# A minibinder for a PadR family regulator

A tyrosine on one of the target's helices lies amid the site studied here, with glycines and nonpolar side chains nearby and histidine-bearing loops to one side. The target is a PadR family transcriptional regulator from Nonomuraea, possibly a single domain of it.

Target sequence: MARGNQALSRFTDVALLVLISLAEGQKHGYRMIGDIEEFSGTSLEPGTLYGALMRLEEDGLIEAVQSVERHSPYRITETGRDALREQLGMLRRIEQAGVSRVV

The starting 68-residue minibinder: GLTPEDRAIVREVLRQEPSHKRLAAEAKAAGDPDLFQDAFDLGRSLYRQAGKVTDPEVREQLLALVAS

This is the structural model for those sequences.
């Protein structure tokens, strides 16, 4: 499949999909898989998500929520929201330029 | 050549990985969200342990095994 630049990355960019999912609300890993499938049509294996979650946590874009419950959900951090907004803004500007020039 | 530390990690991940895959299969068969979360947490823990292997070729193979 052809690849665009990173600003135009397909929904196969797991990290971007995770940030979009957690921007909707904090949730557990298995719920992220379902949410991502629903909005993007991308079917994720759990193992694909492990690497993305680890990288996003290391970069401070998401964090585990402390919980006394059996499982801790993840939430997007303010730094993560800023990164997501910036990426989406760039994609929107690129899309607008493209639509206006496709005649 | 693996270091003694790398060998210990590989041994422990390989010991637990069948349980990880079995739990994931049980969760899918039961449709049980708590079991899904347990399997996910175990897989994430093993993935993190595998990532500590210093030999890059062995690390990538072990990560791929856990992620599969």
């Amino acid at each position: 499949m052809a690849r665009g630049n990173q600003a135009l990355s397909r929904f196969t960019d797991v990290a971007l999909l995770v940030l979009i999912s957690l921007a909707e609300g904090q949730k557990h890993g298995y719920r992220m898989i379902g949410d991502i499938e629903e909005f993007s049509g991308t079917s994720l294996e759990p193992g694909t998500l492990y690497g993305a979650l680890m990288r996003l946590e290391e970069d401070g874009l998401i964090e585990a929520v402390q919980s006394v419950e059996r499982h801790s959900p993840y939430r997007i951090t303010e730094t993560g929201r800023d990164a997501l907004r910036e990426q989406l803004g760039m994609l929107r500007r690129i899309e607008q330029a493209g639509v206006s020039r496709v005649v | 050549g693996l270091t003694p530390e790398d060998r210990a990690i590989v041994r422990e991940v390989l010991r637990q990985e069948p349980s990880h895959k079995r739990l994931a299969a049980e969760a899918k068969a039961a449709g049980d969200p708590d079991l899904f979360q347990d399997a996910f947490d175990l897989g994430r823990s093993l993935y993190r342990q595998a990532g500590k292997v210093t030999d890059p070729e062995v690390r990538e193979q072990l990560l791929a095994l856990v992620a599969s």

All structures and binding effects described here are computed, and none has been measured. Each design is made from, and compared with, the best design so far.

## Around the target's Tyr50

Mutating binder Tyr47 to Ser appears, in the prediction, to impair binding. The tyrosine, on the binder's second helix, lies against target Tyr50, Gly51 and Met54. The serine design has no reliable pose, but so small a side chain probably cannot cover this patch.

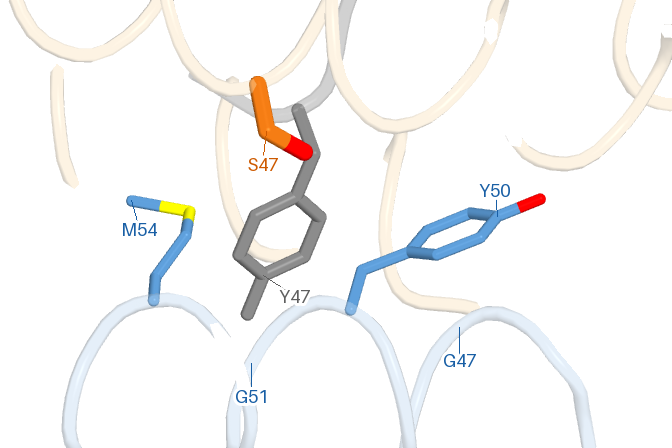
Tyr47 to Ser, with the old side chain gray, the new one orange, and target Gly47, Tyr50, Gly51 and Met54 blue. Dashes in these pictures mark polar contacts in a single prediction; only those that persist from model to model count as bonds in the text.

Binder Gly43 to Gln is evaluated next, and the computed call is unfavorable. The glycine, a helical turn earlier, only grazes target Tyr50. The mutant cannot be placed with confidence, so crowding by the added side chain is only a guess.

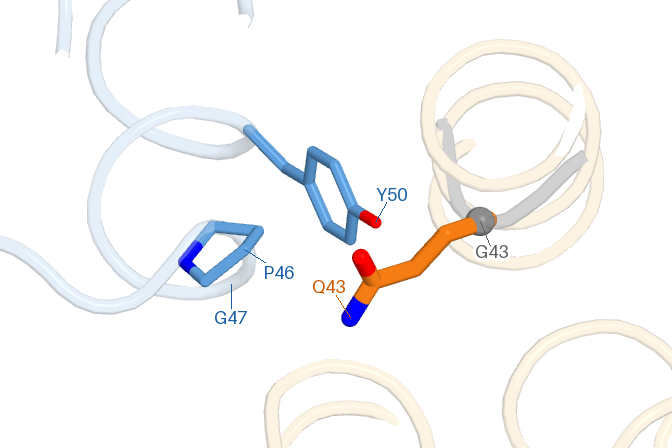
Gly43 to Gln, laid onto the earlier design's pose, with target Pro46, Gly47 and Tyr50.

## Near the target's Tyr30 and His71

With binder Gln37 changed to Glu, the design is predicted to bind more strongly. Both residues contact target His28, Tyr30 and His71, but glutamate adds hydrogen bonds to the backbone of Gly29, Tyr30 and Arg31. These residues begin a helix, where free backbone NH groups and a partial positive charge plausibly suit a carboxylate. Glu37 is carried forward.

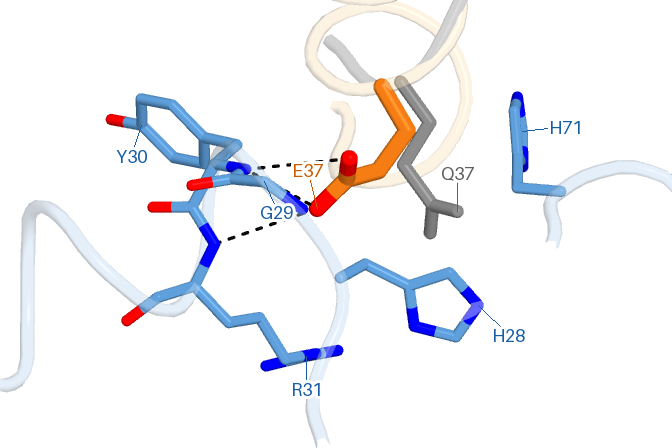
Gln37 to Glu, with target His28, Gly29, Tyr30, Arg31 and His71.

Should binder Asp38 be changed to Thr, recognition of the target is expected to deteriorate. Aspartate forms a salt bridge with target Arg70 and hydrogen bonds with His71. Threonine still bonds to His71, but the bridge goes, the pose shifts, and binder Glu37 loses the Arg31 backbone. New contacts elsewhere apparently do not compensate, and no single loss can be blamed.

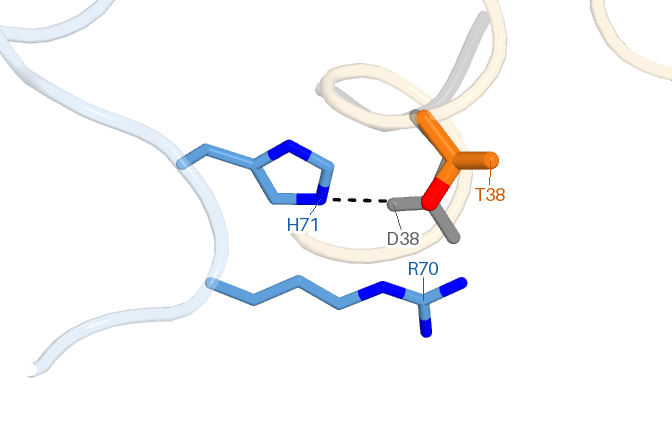
Asp38 to Thr, with target Arg70 and His71.

Note that binder Phe36 to Gln is expected to strengthen the complex. Old and new side chains both rest against target Tyr30, so the contacts do not explain the gain. Gln36 is kept.

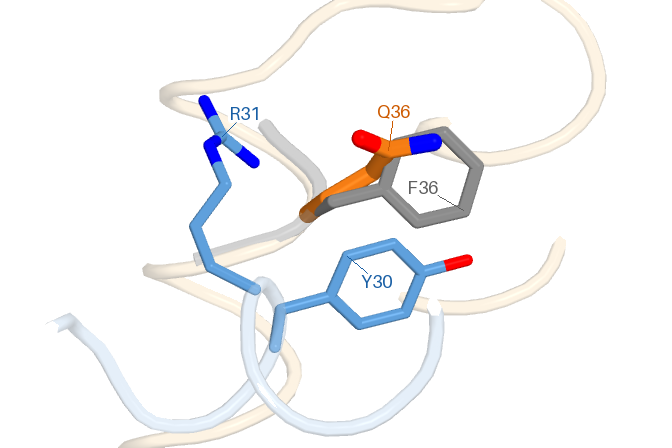
Phe36 to Gln, with target Tyr30 and Arg31.

If Asp41 to Phe is introduced into the binder, predicted binding weakens. Aspartate hardly reaches target His71, whereas the ring lies against it. Meanwhile binder Glu37 loses contact with His71 and the Arg31 backbone, and Asp38 loses its backbone hydrogen bond to His71. The bulky ring may disturb its polar neighbors.

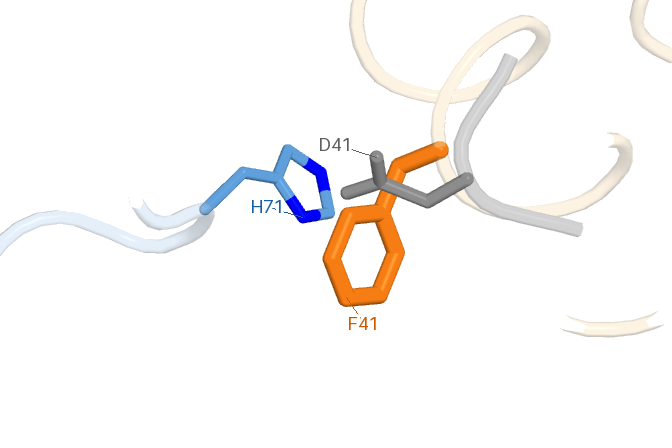
Asp41 to Phe, with target His71.

## The surface around Leu53 and Met54

Binder Phe40 to Met appears to impair modelled binding severely. The phenyl ring sits among target Gly29, Tyr30, Pro46, Leu49, Tyr50 and Leu53. The methionine design yields no trustworthy pose; a flexible chain may fill this hydrophobic hollow less well than a flat ring.

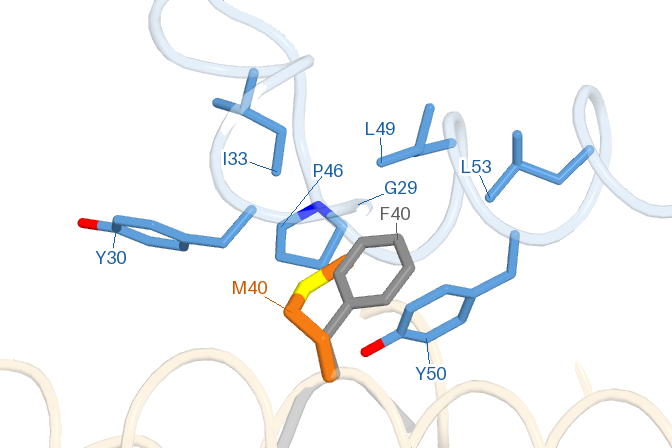
Phe40 to Met, with target Gly29, Tyr30, Ile33, Pro46, Leu49, Tyr50 and Leu53.

For binder Tyr47 to Arg, the computed verdict is strongly unfavorable. Again, replacing the ring that covers target Tyr50, Gly51 and Met54 leaves no dependable pose. Arginine has length, but its charge presumably suits this largely nonpolar patch poorly.

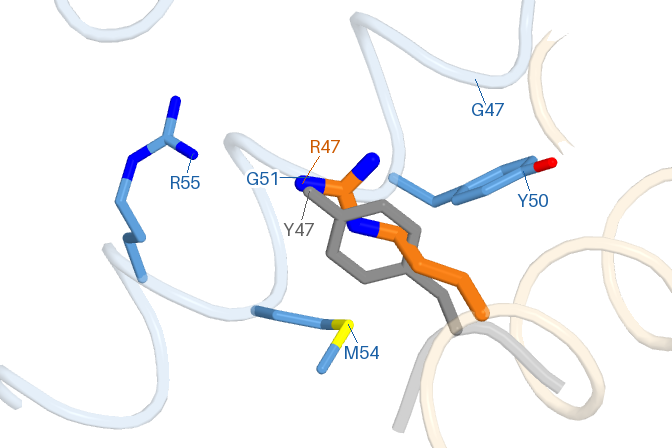
Tyr47 to Arg, with target Gly47, Tyr50, Gly51, Met54 and Arg55.

The design carrying binder Arg44 to Met is predicted to bind far more strongly than the best design so far. Arginine contacts target Tyr50 and Tyr74 and hydrogen bonds to the latter. Methionine instead nestles against Tyr50, Leu53 and Met54, while binder Arg48 takes over the bond to Tyr74. The likely benefit is nonpolar packing gained without sacrificing that polar link. Met44 joins Gln36 and Glu37.

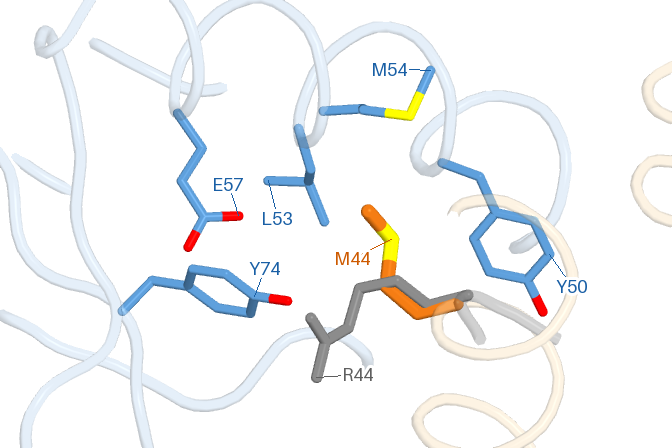
Arg44 to Met, with target Tyr50, Leu53, Met54, Glu57 and Tyr74.

Should binder Phe40 to Met be made again, now with Met44 present, predicted recognition deteriorates. This time there is a pose: methionine retains most of the ring's partners and reaches target Ile33, but loses Leu53. Hydrophobicity alone seems insufficient, which points to shape.

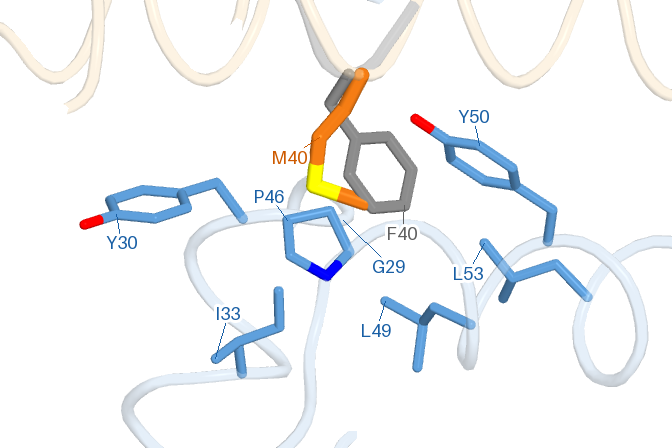
Phe40 to Met in the Met44 design, with target Gly29, Tyr30, Ile33, Pro46, Leu49, Tyr50 and Leu53.

## Between the His71 loop and the Tyr50 helix

Binder Asp34 to Glu is expected to leave the complex about as stable as before. Aspartate only skims target Arg70 and His71, while the longer glutamate hydrogen bonds to His71. Such a peripheral bond may merely replace one with water. Asp34 stays.

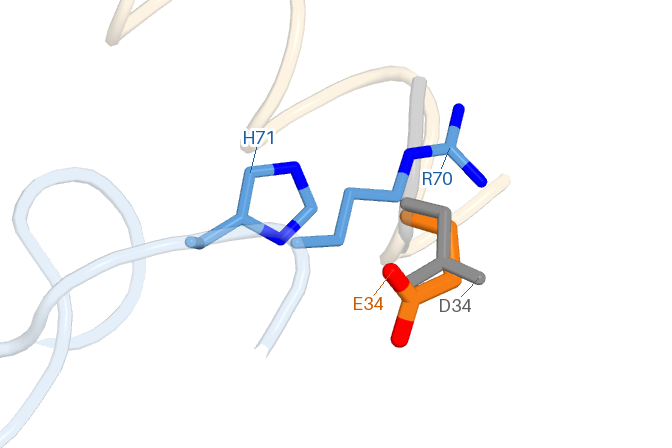
Asp34 to Glu, with target Arg70 and His71.

If binder Tyr47 to Leu is introduced, computed binding weakens sharply. Leucine still touches target Tyr50 and Met54 but misses Gly51, and binder Met44 loses Met54. Glycine has no side chain, so a flat ring can lie close against it. That fit may be what serine, arginine and leucine all lack.

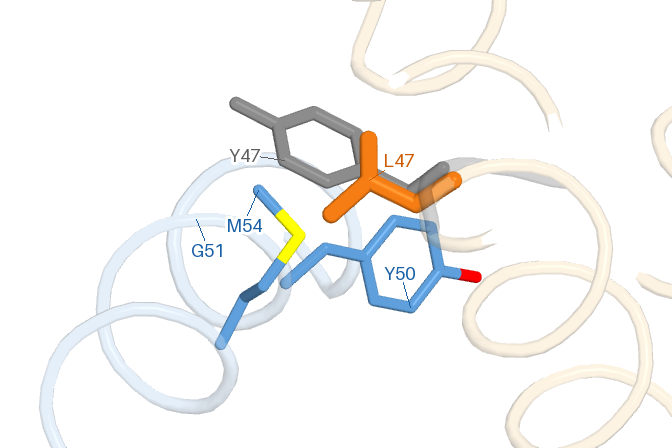
Tyr47 to Leu, with target Tyr50, Gly51 and Met54.

Binder Asp38 to Gln appears to have essentially no effect on predicted binding. Glutamine leans on target His71, giving up the hydrogen bonds and the Arg70 salt bridge, and binder Glu37 loses its bonds to the Tyr30 and Arg31 backbone. New contacts from binder Phe40 and Asp41 to target His28 may compensate. Asp38 stays, but bridge loss alone evidently cannot explain the threonine result.

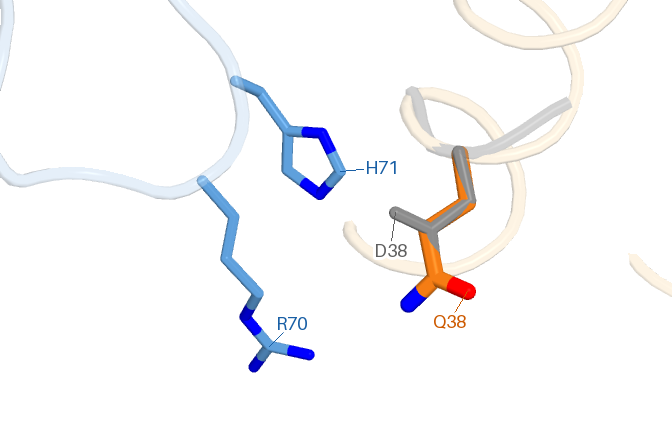
Asp38 to Gln, with target Arg70 and His71.

When binder Phe40 to Asn is evaluated, the predicted effect is strongly unfavorable. Asparagine only brushes target Gly29, Tyr30, Pro46 and Tyr50, and reaches neither Leu49 nor Leu53. A short polar group probably leaves the hydrophobic hollow underfilled.

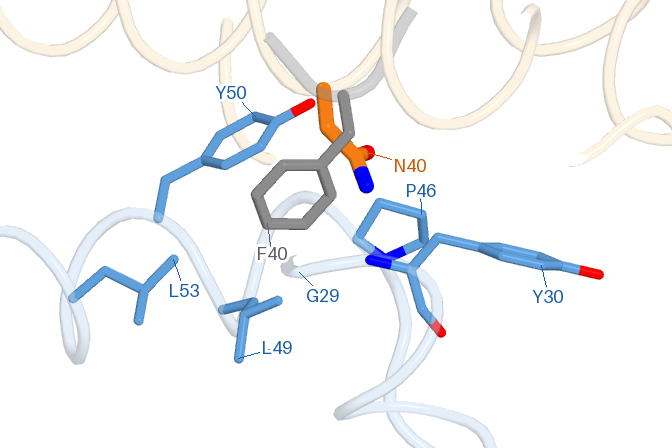
Phe40 to Asn, with target Gly29, Tyr30, Pro46, Leu49, Tyr50 and Leu53.

With binder Asp41 changed to Ser, the design is modelled to bind about as strongly as the best design so far. Serine turns a glancing contact with target His71 into a hydrogen bond. As with phenylalanine here, the Glu37 bond to Arg31 and the Asp38 backbone bond to His71 vanish, so those losses alone are unlikely to explain the ring's penalty. Asp41 is retained.

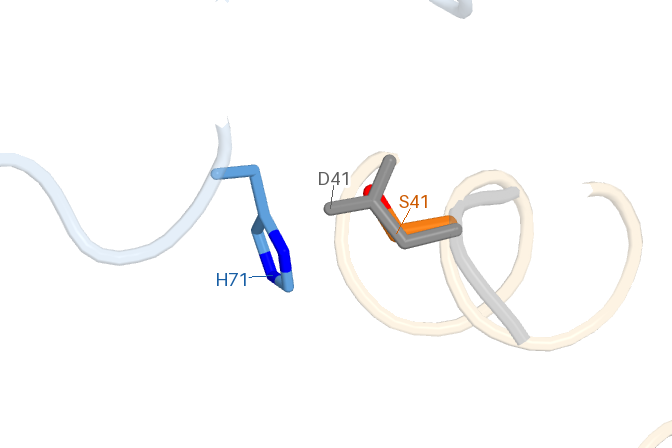
Asp41 to Ser, with target His71.

Should binder Arg48 become Leu, recognition is predicted to continue largely unaltered. Arginine makes a salt bridge with target Glu57 and a hydrogen bond with Tyr74; leucine trades these for contact with Met54. Elsewhere, binder Glu37 loses its Tyr30 and Arg31 backbone bonds but gains a bond to His71, and Gln36 gains one to Tyr30. The exchanges seem to balance, and Arg48 stays.

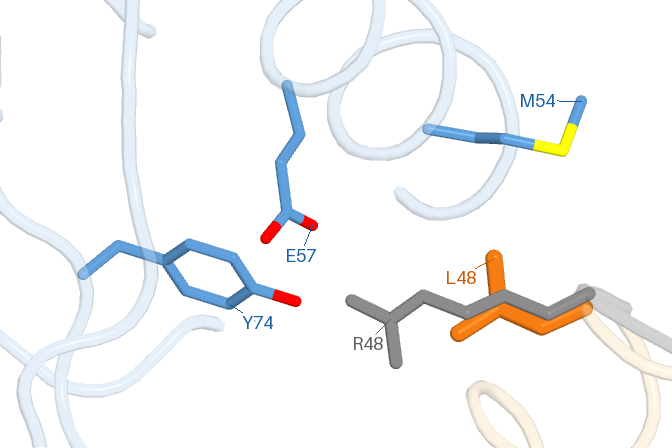
Arg48 to Leu, with target Met54, Glu57 and Tyr74.

## The whole interface

The best design overall combines Phe36 to Gln, Gln37 to Glu and Arg44 to Met. It is predicted to bind far better than the starting design, with a confidently modelled interface.

Final sequence: GLTPEDRAIVREVLRQEPSHKRLAAEAKAAGDPDLQEDAFDLGMSLYRQAGKVTDPEVREQLLALVAS

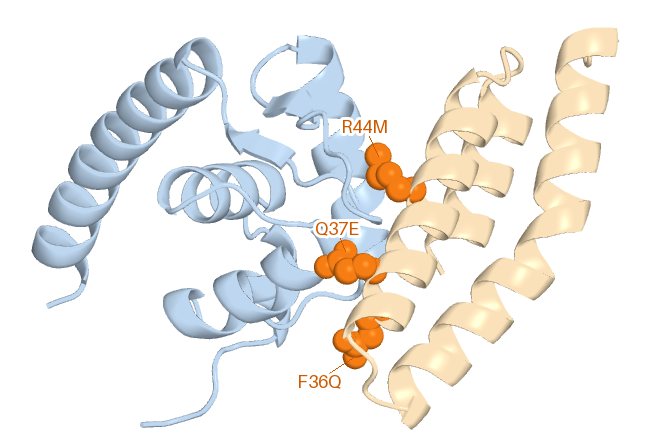
The final complex, with the target pale blue, the binder pale orange, and side chains that differ from the start as orange spheres.

The predictions favor a binder whose second helix presents a hydrophobic face around target Tyr50. That means phenylalanine at binder position 40 for the hollow by Leu49 and Leu53, methionine at 44 against Leu53 and Met54, and tyrosine at 47 over Gly51. Toward the target's Tyr30, they favor glutamate at 37 to meet the backbone at the start of that helix, and glutamine over phenylalanine at 36.

The edges are more forgiving: binder positions 34, 38, 41 and 48 each accept an alternative, and extra hydrogen bonds to target His71 bring no clear predicted gain. The computed results argue against threonine at 38, a bulky ring at 41, glutamine in place of Gly43 and, above all, nonaromatic replacements for Phe40 or Tyr47.